Target, the transcriptional regulator MraZ from a Planctomycetota bacterium: MGENGEYWSTTAVFLGEFTHSLDKEFRIALPARLREAAGEALTEGLCLTCGAEPCIVAYTQARLAKLLADLEADASLGKTAVRDFKRALGSITTTVVPDSQGRIRLPEFLRAHAAIEKDVTIVGVVDAIEFWSAAVYGSRETARRAAYQRLAPRVFG

Starting design, a 94-residue minibinder: DDDDEDEKRKRIRRYRFLGQLFMLLLELAAVLRALKKEKKNGGGGNSKETKELEEEAESIKDSIRALMAQYEDEEKEDGDDDDELDDLFAALRN

Here is the predicted structure of the unmutated complex.
């Protein structure tokens, strides 16, 4: 779907919080609401990478490409810095395609980064999907609430 | 076995840094795009909105510099020497 001016109509918006368990092959059921939000982008696969926090972040390929294109278009960041960053990002990013039951496999190195063993909290964060150890996610609720309280007045006014 | 554990530790530190850097770079790019749009709308080049966006961009750049310094400090404390990011650090400092 590469028509001009269709940015908004093809942008997936991921919302909701769900908890599922990994199976024996380290697959997790992607919640139906998140699969529906991704739509046809699921057939191309999701790009999984390390989050800034101890979580796995998933983008649609179109979303990741747009984020990187936006980053590259900003001359003040320096083309060399963006190029070197894109190379480094590619080395830690994996594409996964959901199986016929809507499950994706979480690679071991990403699970190690996120400390995921069994129970996974899956969170839609608008532009992306995050996968967290359920225990780690739960332990950070106070910090999340504090951050929202700090920033929400600036965003919503 | 010791070499494997050392390499895993280096990889985890590098991955965490890259994830944090990615988010800061995306925030910065978004702010710079908003700033460009605000100045393009004419008379708003010195507006309150423009000034707030410029301050936010500088704050994000400071955060990037702090993140880079923290990564280098953690590397020293662990006795690691990770050359894979040297080019990136040089580029980001410019």
């Amino acid at each position: 779907m590469g028509e001009n001016g269709e940015y908004w109509s093809t942008t997936a918006v991921f919302l909701g919080e769900f908890t599922h368990s990994l199976d024996k092959e380290f697959r997790i059921a992607l919640p139906a609401r998140l699969r529906e939000a991704a739509g046809e982008a699921l057939t191309e696969g999701l790009c999984l990478t390390c989050g800034a926090e101890p979580c796995i972040v998933a983008y649609t390929q179109a979303r990741l490409a747009k984020l990187l294109a936006d980053l590259e278009a900003d001359a003040s960041l320096g083309k060399t810095a963006v190029r070197d960053f894109k190379r480094a990002l590619g080395s830690i990013t994996t594409t996964v395609v959901p199986d016929s039951q809507g499950r994706i496999r979480l690679p071991e190195f990403l699970r190690a980064h996120a400390a995921i063993e069994k129970d996974v909290t899956i969170v839609g964060v608008v532009d992306a999907i995050e996968f967290w150890s359920a225990a780690v996610y739960g332990s950070r609720e106070t910090a999340r609430r504090a951050a929202y309280q700090r920033l929400a007045p600036r965003v919503f006014g | 076995d010791d070499d494997d554990e050392d390499e895993k530790r280096k990889r985890i530190r590098r991955y965490r840094f890259l994830g944090q850097l990615f988010m800061l770079l995306l925030e910065l790019a978004a702010v710079l795009r908003a700033l460009k749009k605000e100045k393009k709308n004419g008379g708003g080049g010195n507006s309150k909105e423009t000034k707030e966006l410029e301050e936010e961009a500088e704050s994000i750049k400071d955060s990037i510099r702090a993140l880079m310094a923290q990564y280098e400090d953690e590397e020293k404390e662990d006795g690691d020497d990770d050359d894979e990011l040297d080019d990136l650090f040089a580029a980001l400092r410019n």

The site was a largely helical, hydrophobic surface of the target, including L64, L67, L71, F85, L89 and I92, with D70, D74 and the C50–A52 segment nearby. The binder met it through helices 1 and 3. All structures and binding effects here are model predictions, and experiments might show otherwise. Each variant was made from, and compared with, the best design so far, called the reference. Mutations always refer to the binder.

## Variant 1: L21H/F22W

In helix 1, L21 lay against target F85, and F22 against target Y59, L64, F85 and L89. Following L21H/F22W, predicted binding was reduced. The variant could not be placed reliably on the target. A polar histidine may have suited this oily surface poorly, or tryptophan may have been too large, but the effects were not separable.

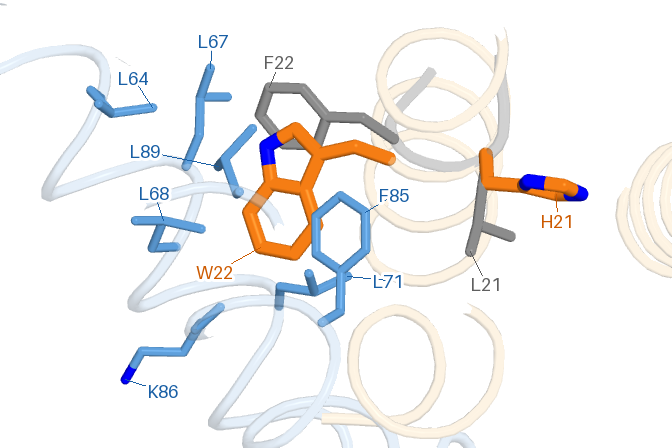
L21H/F22W laid onto the reference pose near target L64, L67, L71, F85 and L89, with old side chains gray, new ones orange and target residues blue. Here and below, any dashes link polar atoms that lie close in one sampled model; the text follows the consensus of the predictions, so the two can differ.

## Variant 2: A91P

A91, in helix 3, rested on target T80 and A81. Relative to the reference, A91P made a poorer predicted binder. Its pose was uncertain. Proline lacks a backbone amide hydrogen and probably distorted the helix where it met the target.

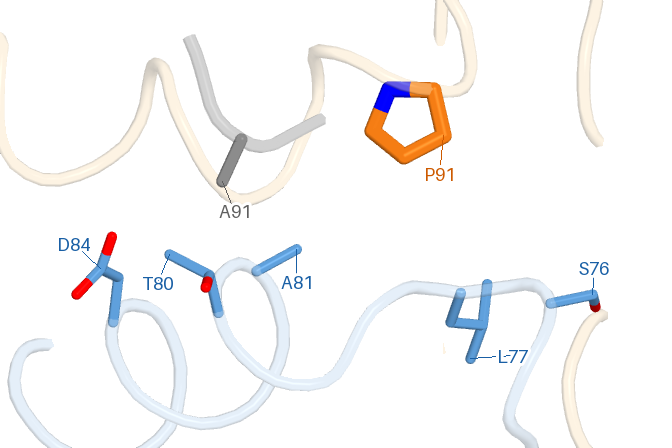
A91P laid onto the reference pose beside target L77, T80, A81 and D84.

## Variant 3: D87G

D87, in helix 3, only grazed target D84. With D87G in place, the binder was predicted to outbind the reference by a wide margin, and it became the new reference. G87 also grazed target D84, but in helix 1, Y15 now reached target L110 and F22 added target L68 and L71. Removing a negative charge near the target's aspartate may have relieved repulsion and let the binder settle more closely.

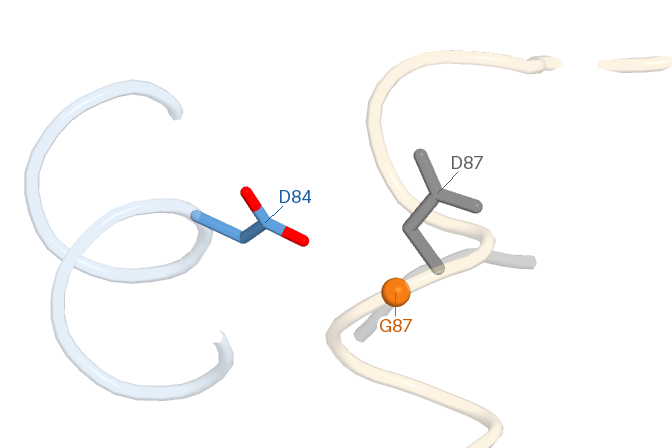
D87G beside target D84.

## Variant 4: L21F/E84T

L21 contacted target F85, while the binder's E84, in helix 3, barely reached target D84. L21F/E84T was computed to be strongly destabilizing for binding. No dependable pose emerged. A rigid ring may not have fitted the space leucine occupied, although threonine, which favors helices less than glutamate, could have contributed.

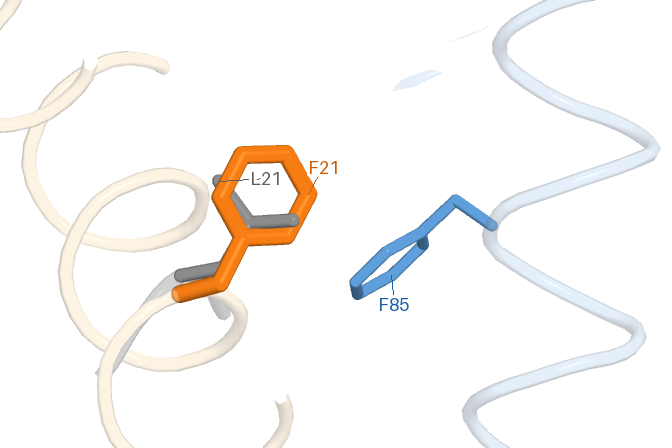
L21F beside target F85.

## Variant 5: L32S/E84Y

L32, in helix 1, touched target A75, and E84 made only marginal contact with target D84. Weaker binding was computed for L32S/E84Y. S32 formed a hydrogen bond to target D74, Y84 formed one to target S91, and binder L18 gained contact with target F85. However, binder R14 lost its hydrogen bond to target S91, and binder A29 and R33 stopped packing on target A75 and D74, respectively. The new polar contacts apparently did not repay these losses.

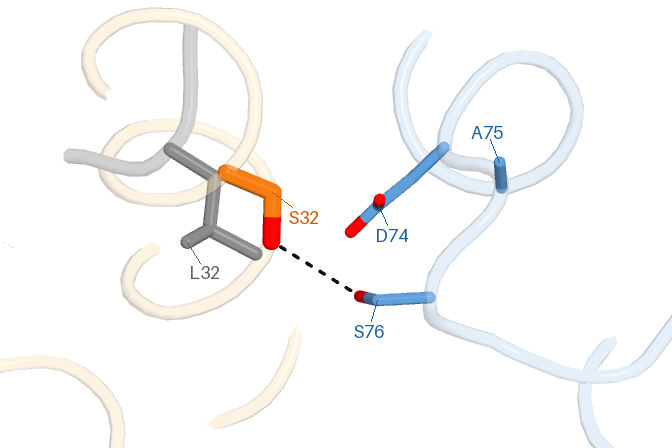
L32S near target D74, A75 and S76.

## Variant 6: F22L

F22 sat among target Y59, L64, L67, L68, L71, F85 and L89. The predicted effect of F22L was much weaker binding. The binder no longer had a well-defined position. Leucine is hydrophobic too, but it probably could not span this pocket as the flat phenyl ring did.

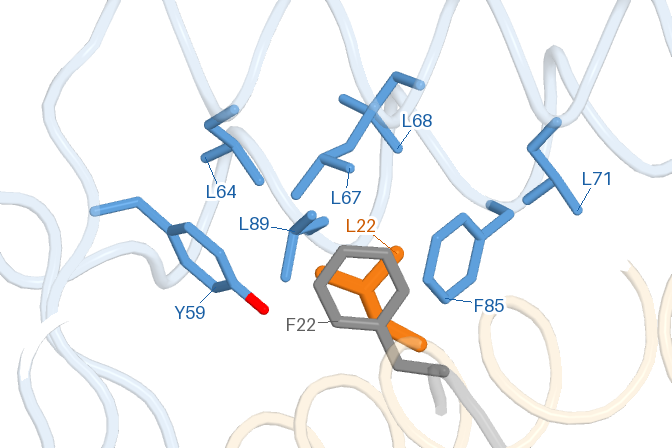
F22L among target Y59, L64, L67, L68, L71, F85 and L89.

## Variant 7: L21Y

L21 leaned on the ring of target F85. Following L21Y, predicted binding was greatly reduced. The pose was unresolved. Histidine and phenylalanine had appeared here only alongside other mutations, and this single change supported the inference that the position accommodated leucine better than a ring.

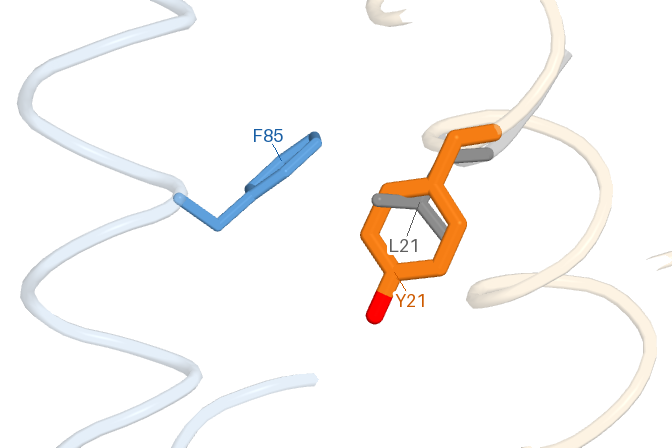
L21Y beside target F85.

## Variant 8: G19N/E56F

G19, in helix 1, lightly touched target C50, G51, A52 and I92, whereas E56, in helix 2, had no persistent target contact. G19N/E56F made a far poorer predicted binder than the reference. No reliable complex was obtained. Asparagine may have crowded the close approach that glycine allowed, though an effect of F56 on the binder's fold was not excluded.

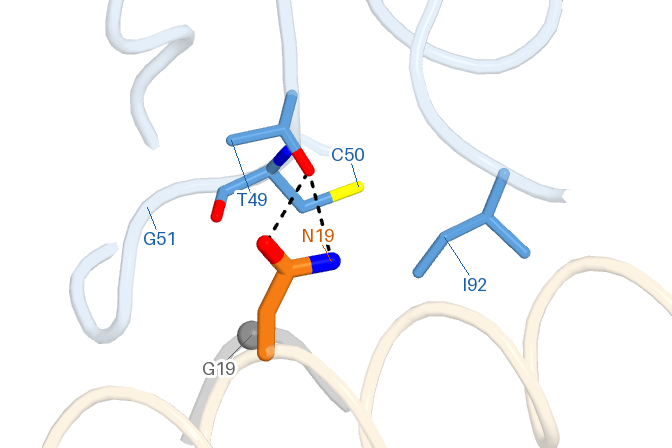
G19N near target T49, C50, G51 and I92.

## Variant 9: R14F/E84N

R14, in helix 1, formed a hydrogen bond to target S91, and E84 brushed target D84. With R14F/E84N in place, the binder was predicted to roughly match the reference, which was retained. F14 packed against target A88 and I92, while N84 skimmed target D84 and R87. New hydrophobic contact may have offset the lost hydrogen bond.

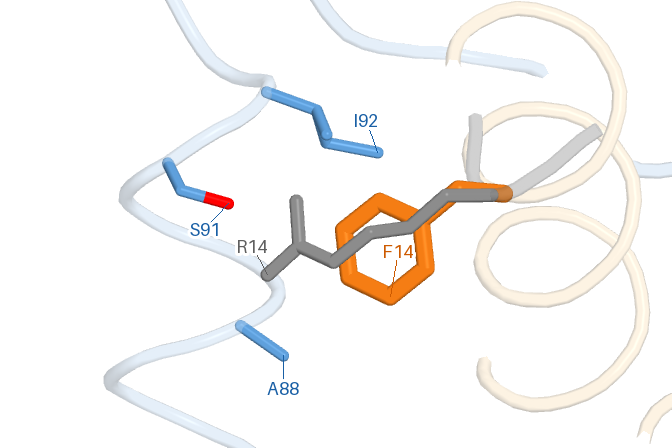
R14F near target A88, S91 and I92.

## Variant 10: F22V

F22 occupied the pocket lined by target Y59, F85 and the surrounding leucines. F22V was predicted to be strongly destabilizing for binding. As with leucine, the placement was uncertain. Valine is smaller still and probably left much of the pocket empty.

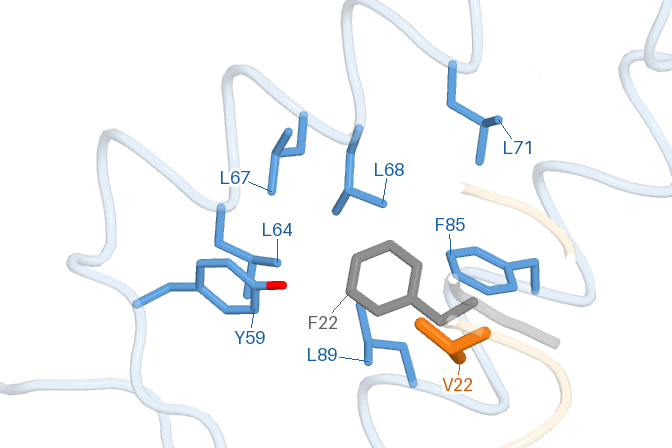
F22V among target Y59, L64, L67, L68, L71, F85 and L89.

## Variant 11: I12M/L25I

In helix 1, I12 contacted target A112, and L25 lay against target L71, L77 and F85. Much weaker binding was computed for I12M/L25I. The variant found no trustworthy pose. Both mutations preserved hydrophobicity, which suggested that side-chain shape mattered at one or both positions.

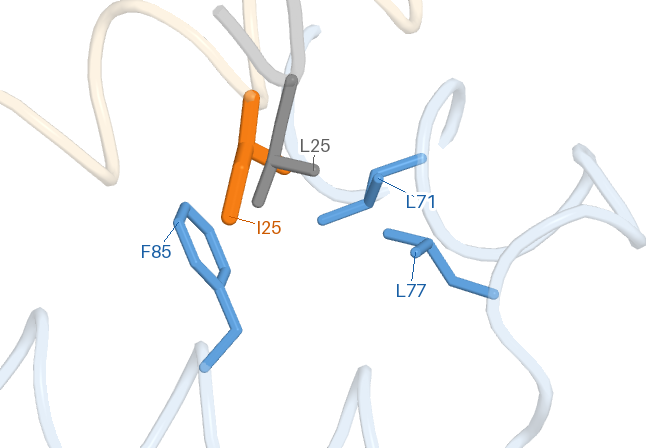
L25I near target L71, L77 and F85.

## Variant 12: M23Q/R33K

In helix 1, M23 rested on target A52, and R33 packed against target D74 and formed a salt bridge with it. The expected effect of M23Q/R33K was far weaker binding. Q23 touched target G51 and A52, but K33 made no lasting contact. The pose shifted, separating binder K8 and R11 from target F109 and binder I12 from target A112. Lysine kept the charge but may have lacked the reach and hydrogen-bonding geometry of arginine; Q23 could also have driven the shift.

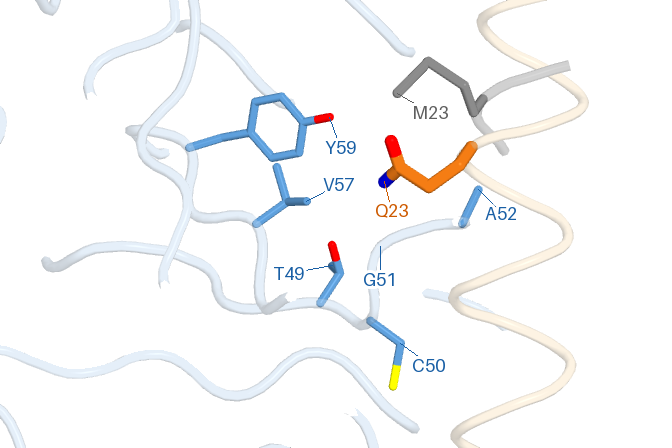
M23Q near target C50, G51, A52 and Y59.

## Variant 13: G19M

G19 lay close to target C50, G51, A52 and I92, with little direct contact. Following G19M, predicted binding fell sharply. The complex could not be modelled with confidence. Together with the asparagine variant, this suggested that there was little room for a side chain here, whether polar or hydrophobic.

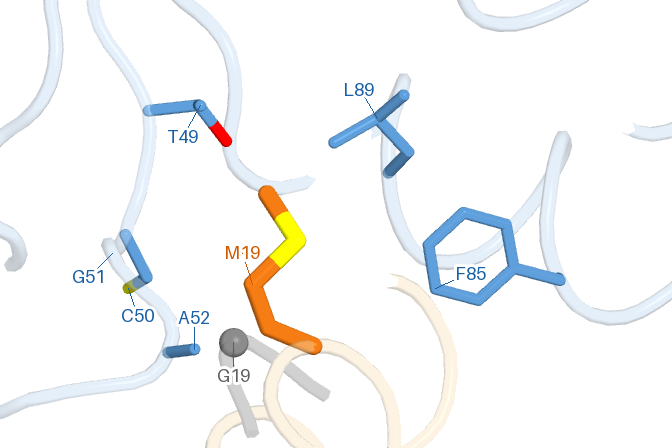
G19M near target C50, G51, A52, F85 and L89.

## Variant 14: I12F

I12 packed against target A112. Relative to the reference, I12F made a much poorer predicted binder. Its position on the target was indeterminate. Phenylalanine, like the methionine tried earlier, extends farther than isoleucine, so this contact may have required a compact side chain.

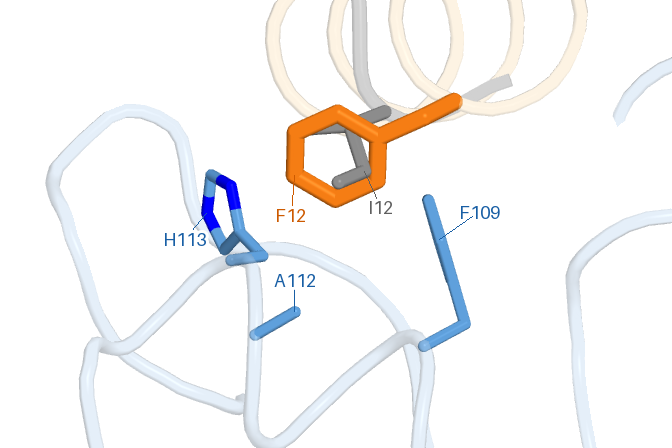
I12F near target F109, A112 and H113.

## Variant 15: R33Q/E52I

R33 held the salt bridge to target D74, while E52, in helix 2, had no regular contact with the target. With R33Q/E52I in place, the binder was predicted to fall far short of the reference. Q33 only grazed target D70, and I52 stayed out of the interface. Binder A29 lost target D74 and A75, and binder F22 lost target L71. The salt bridge had probably helped secure this end of helix 1, although neither arginine replacement was tested alone.

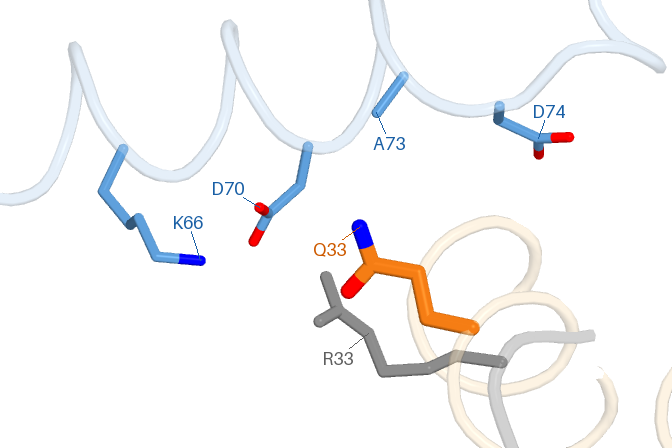
R33Q near target K66, D70, A73 and D74.

## Variant 16: A29H

A29, in helix 1, sat against target D74 and A75. A29H was computed to destabilize binding severely. H29 packed on target D70, L71 and D74 and formed a hydrogen bond to D74. Farther along the helix, however, binder I12, R14 and Y15 lost their contacts with target A112, S91 and C50, respectively. The larger side chain may have levered the helix out of place, outweighing its local gains.

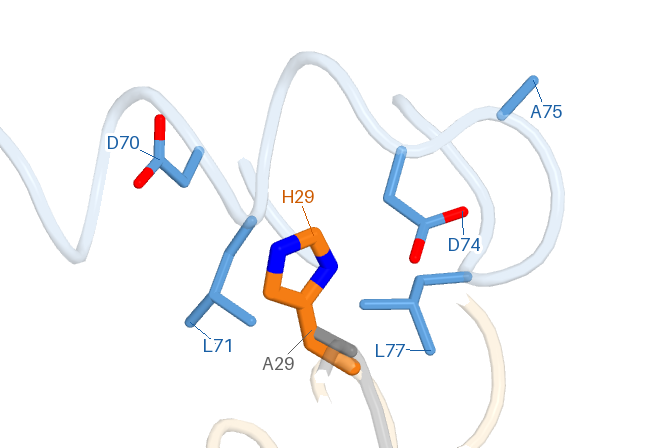
A29H near target D70, L71, D74 and A75.

## Variant 17: R11Q/Y15G

In helix 1, R11 touched target F109, and Y15 packed against target C50, I92, F109 and L110. Tighter binding was computed for R11Q/Y15G, which became the new reference. Q11 kept the contact with target F109, G15 only skimmed target C50, I92 and H113, and binder K8 stopped packing on target F109. These contacts did not explain the gain. Removing the tyrosine might have eased crowding, but neither mutation was isolated.

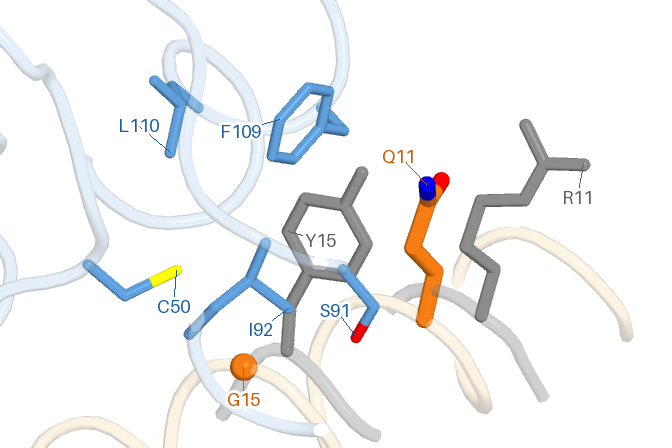
R11Q/Y15G near target C50, S91, I92, F109 and L110.

## Final design and site preferences

The best design carried R11Q/Y15G/D87G. It was predicted to bind far better than the starting design, with a confidently modelled interface.

Final sequence: DDDDEDEKRKQIRRGRFLGQLFMLLLELAAVLRALKKEKKNGGGGNSKETKELEEEAESIKDSIRALMAQYEDEEKEDGDDDDELDGLFAALRN

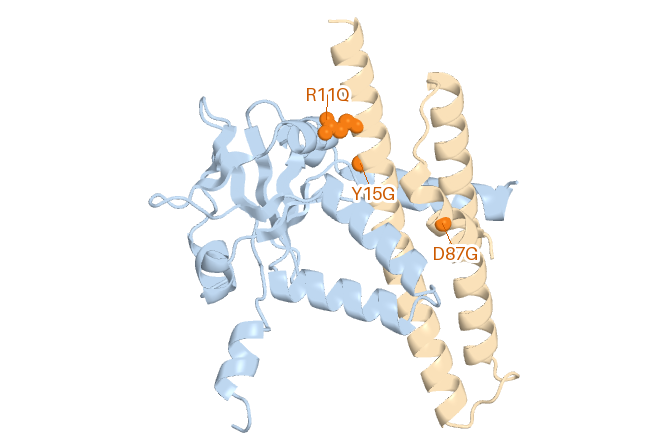
The final complex, with the target pale blue, the binder pale orange and the side chains that differ from the start shown as orange spheres.

The predictions favored a closely fitted hydrophobic face on binder helix 1. At its center, position 22 called for phenylalanine in the pocket around target Y59, L64, L71 and F85, where smaller aliphatic residues fared much worse. Leucine was preferred to rings at position 21, against target F85, and compact isoleucine at position 12, against target A112. Binder L18, L25 and L26 extended this face, with L88, A91 and L92 contributing from helix 3, though of these only A91 was mutated alone.

Where the helix ran close to the target, the predictions favored small residues: glycine at 19 and alanine at 29. Arginine at 33, paired with target D74, appeared preferable to lysine or glutamine. Binder K8 formed a final salt bridge with target E108 but was never varied, and position 14 appeared to accept either a hydrogen bond to target S91 or aromatic packing. Glycine was strongly favored over aspartate at 87, near target D84, while glutamine at 11 and glycine at 15 were supported only as a pair. The predictions argued against proline at 91, bulk at the close approaches, and new hydrogen bonds gained at the expense of existing packing.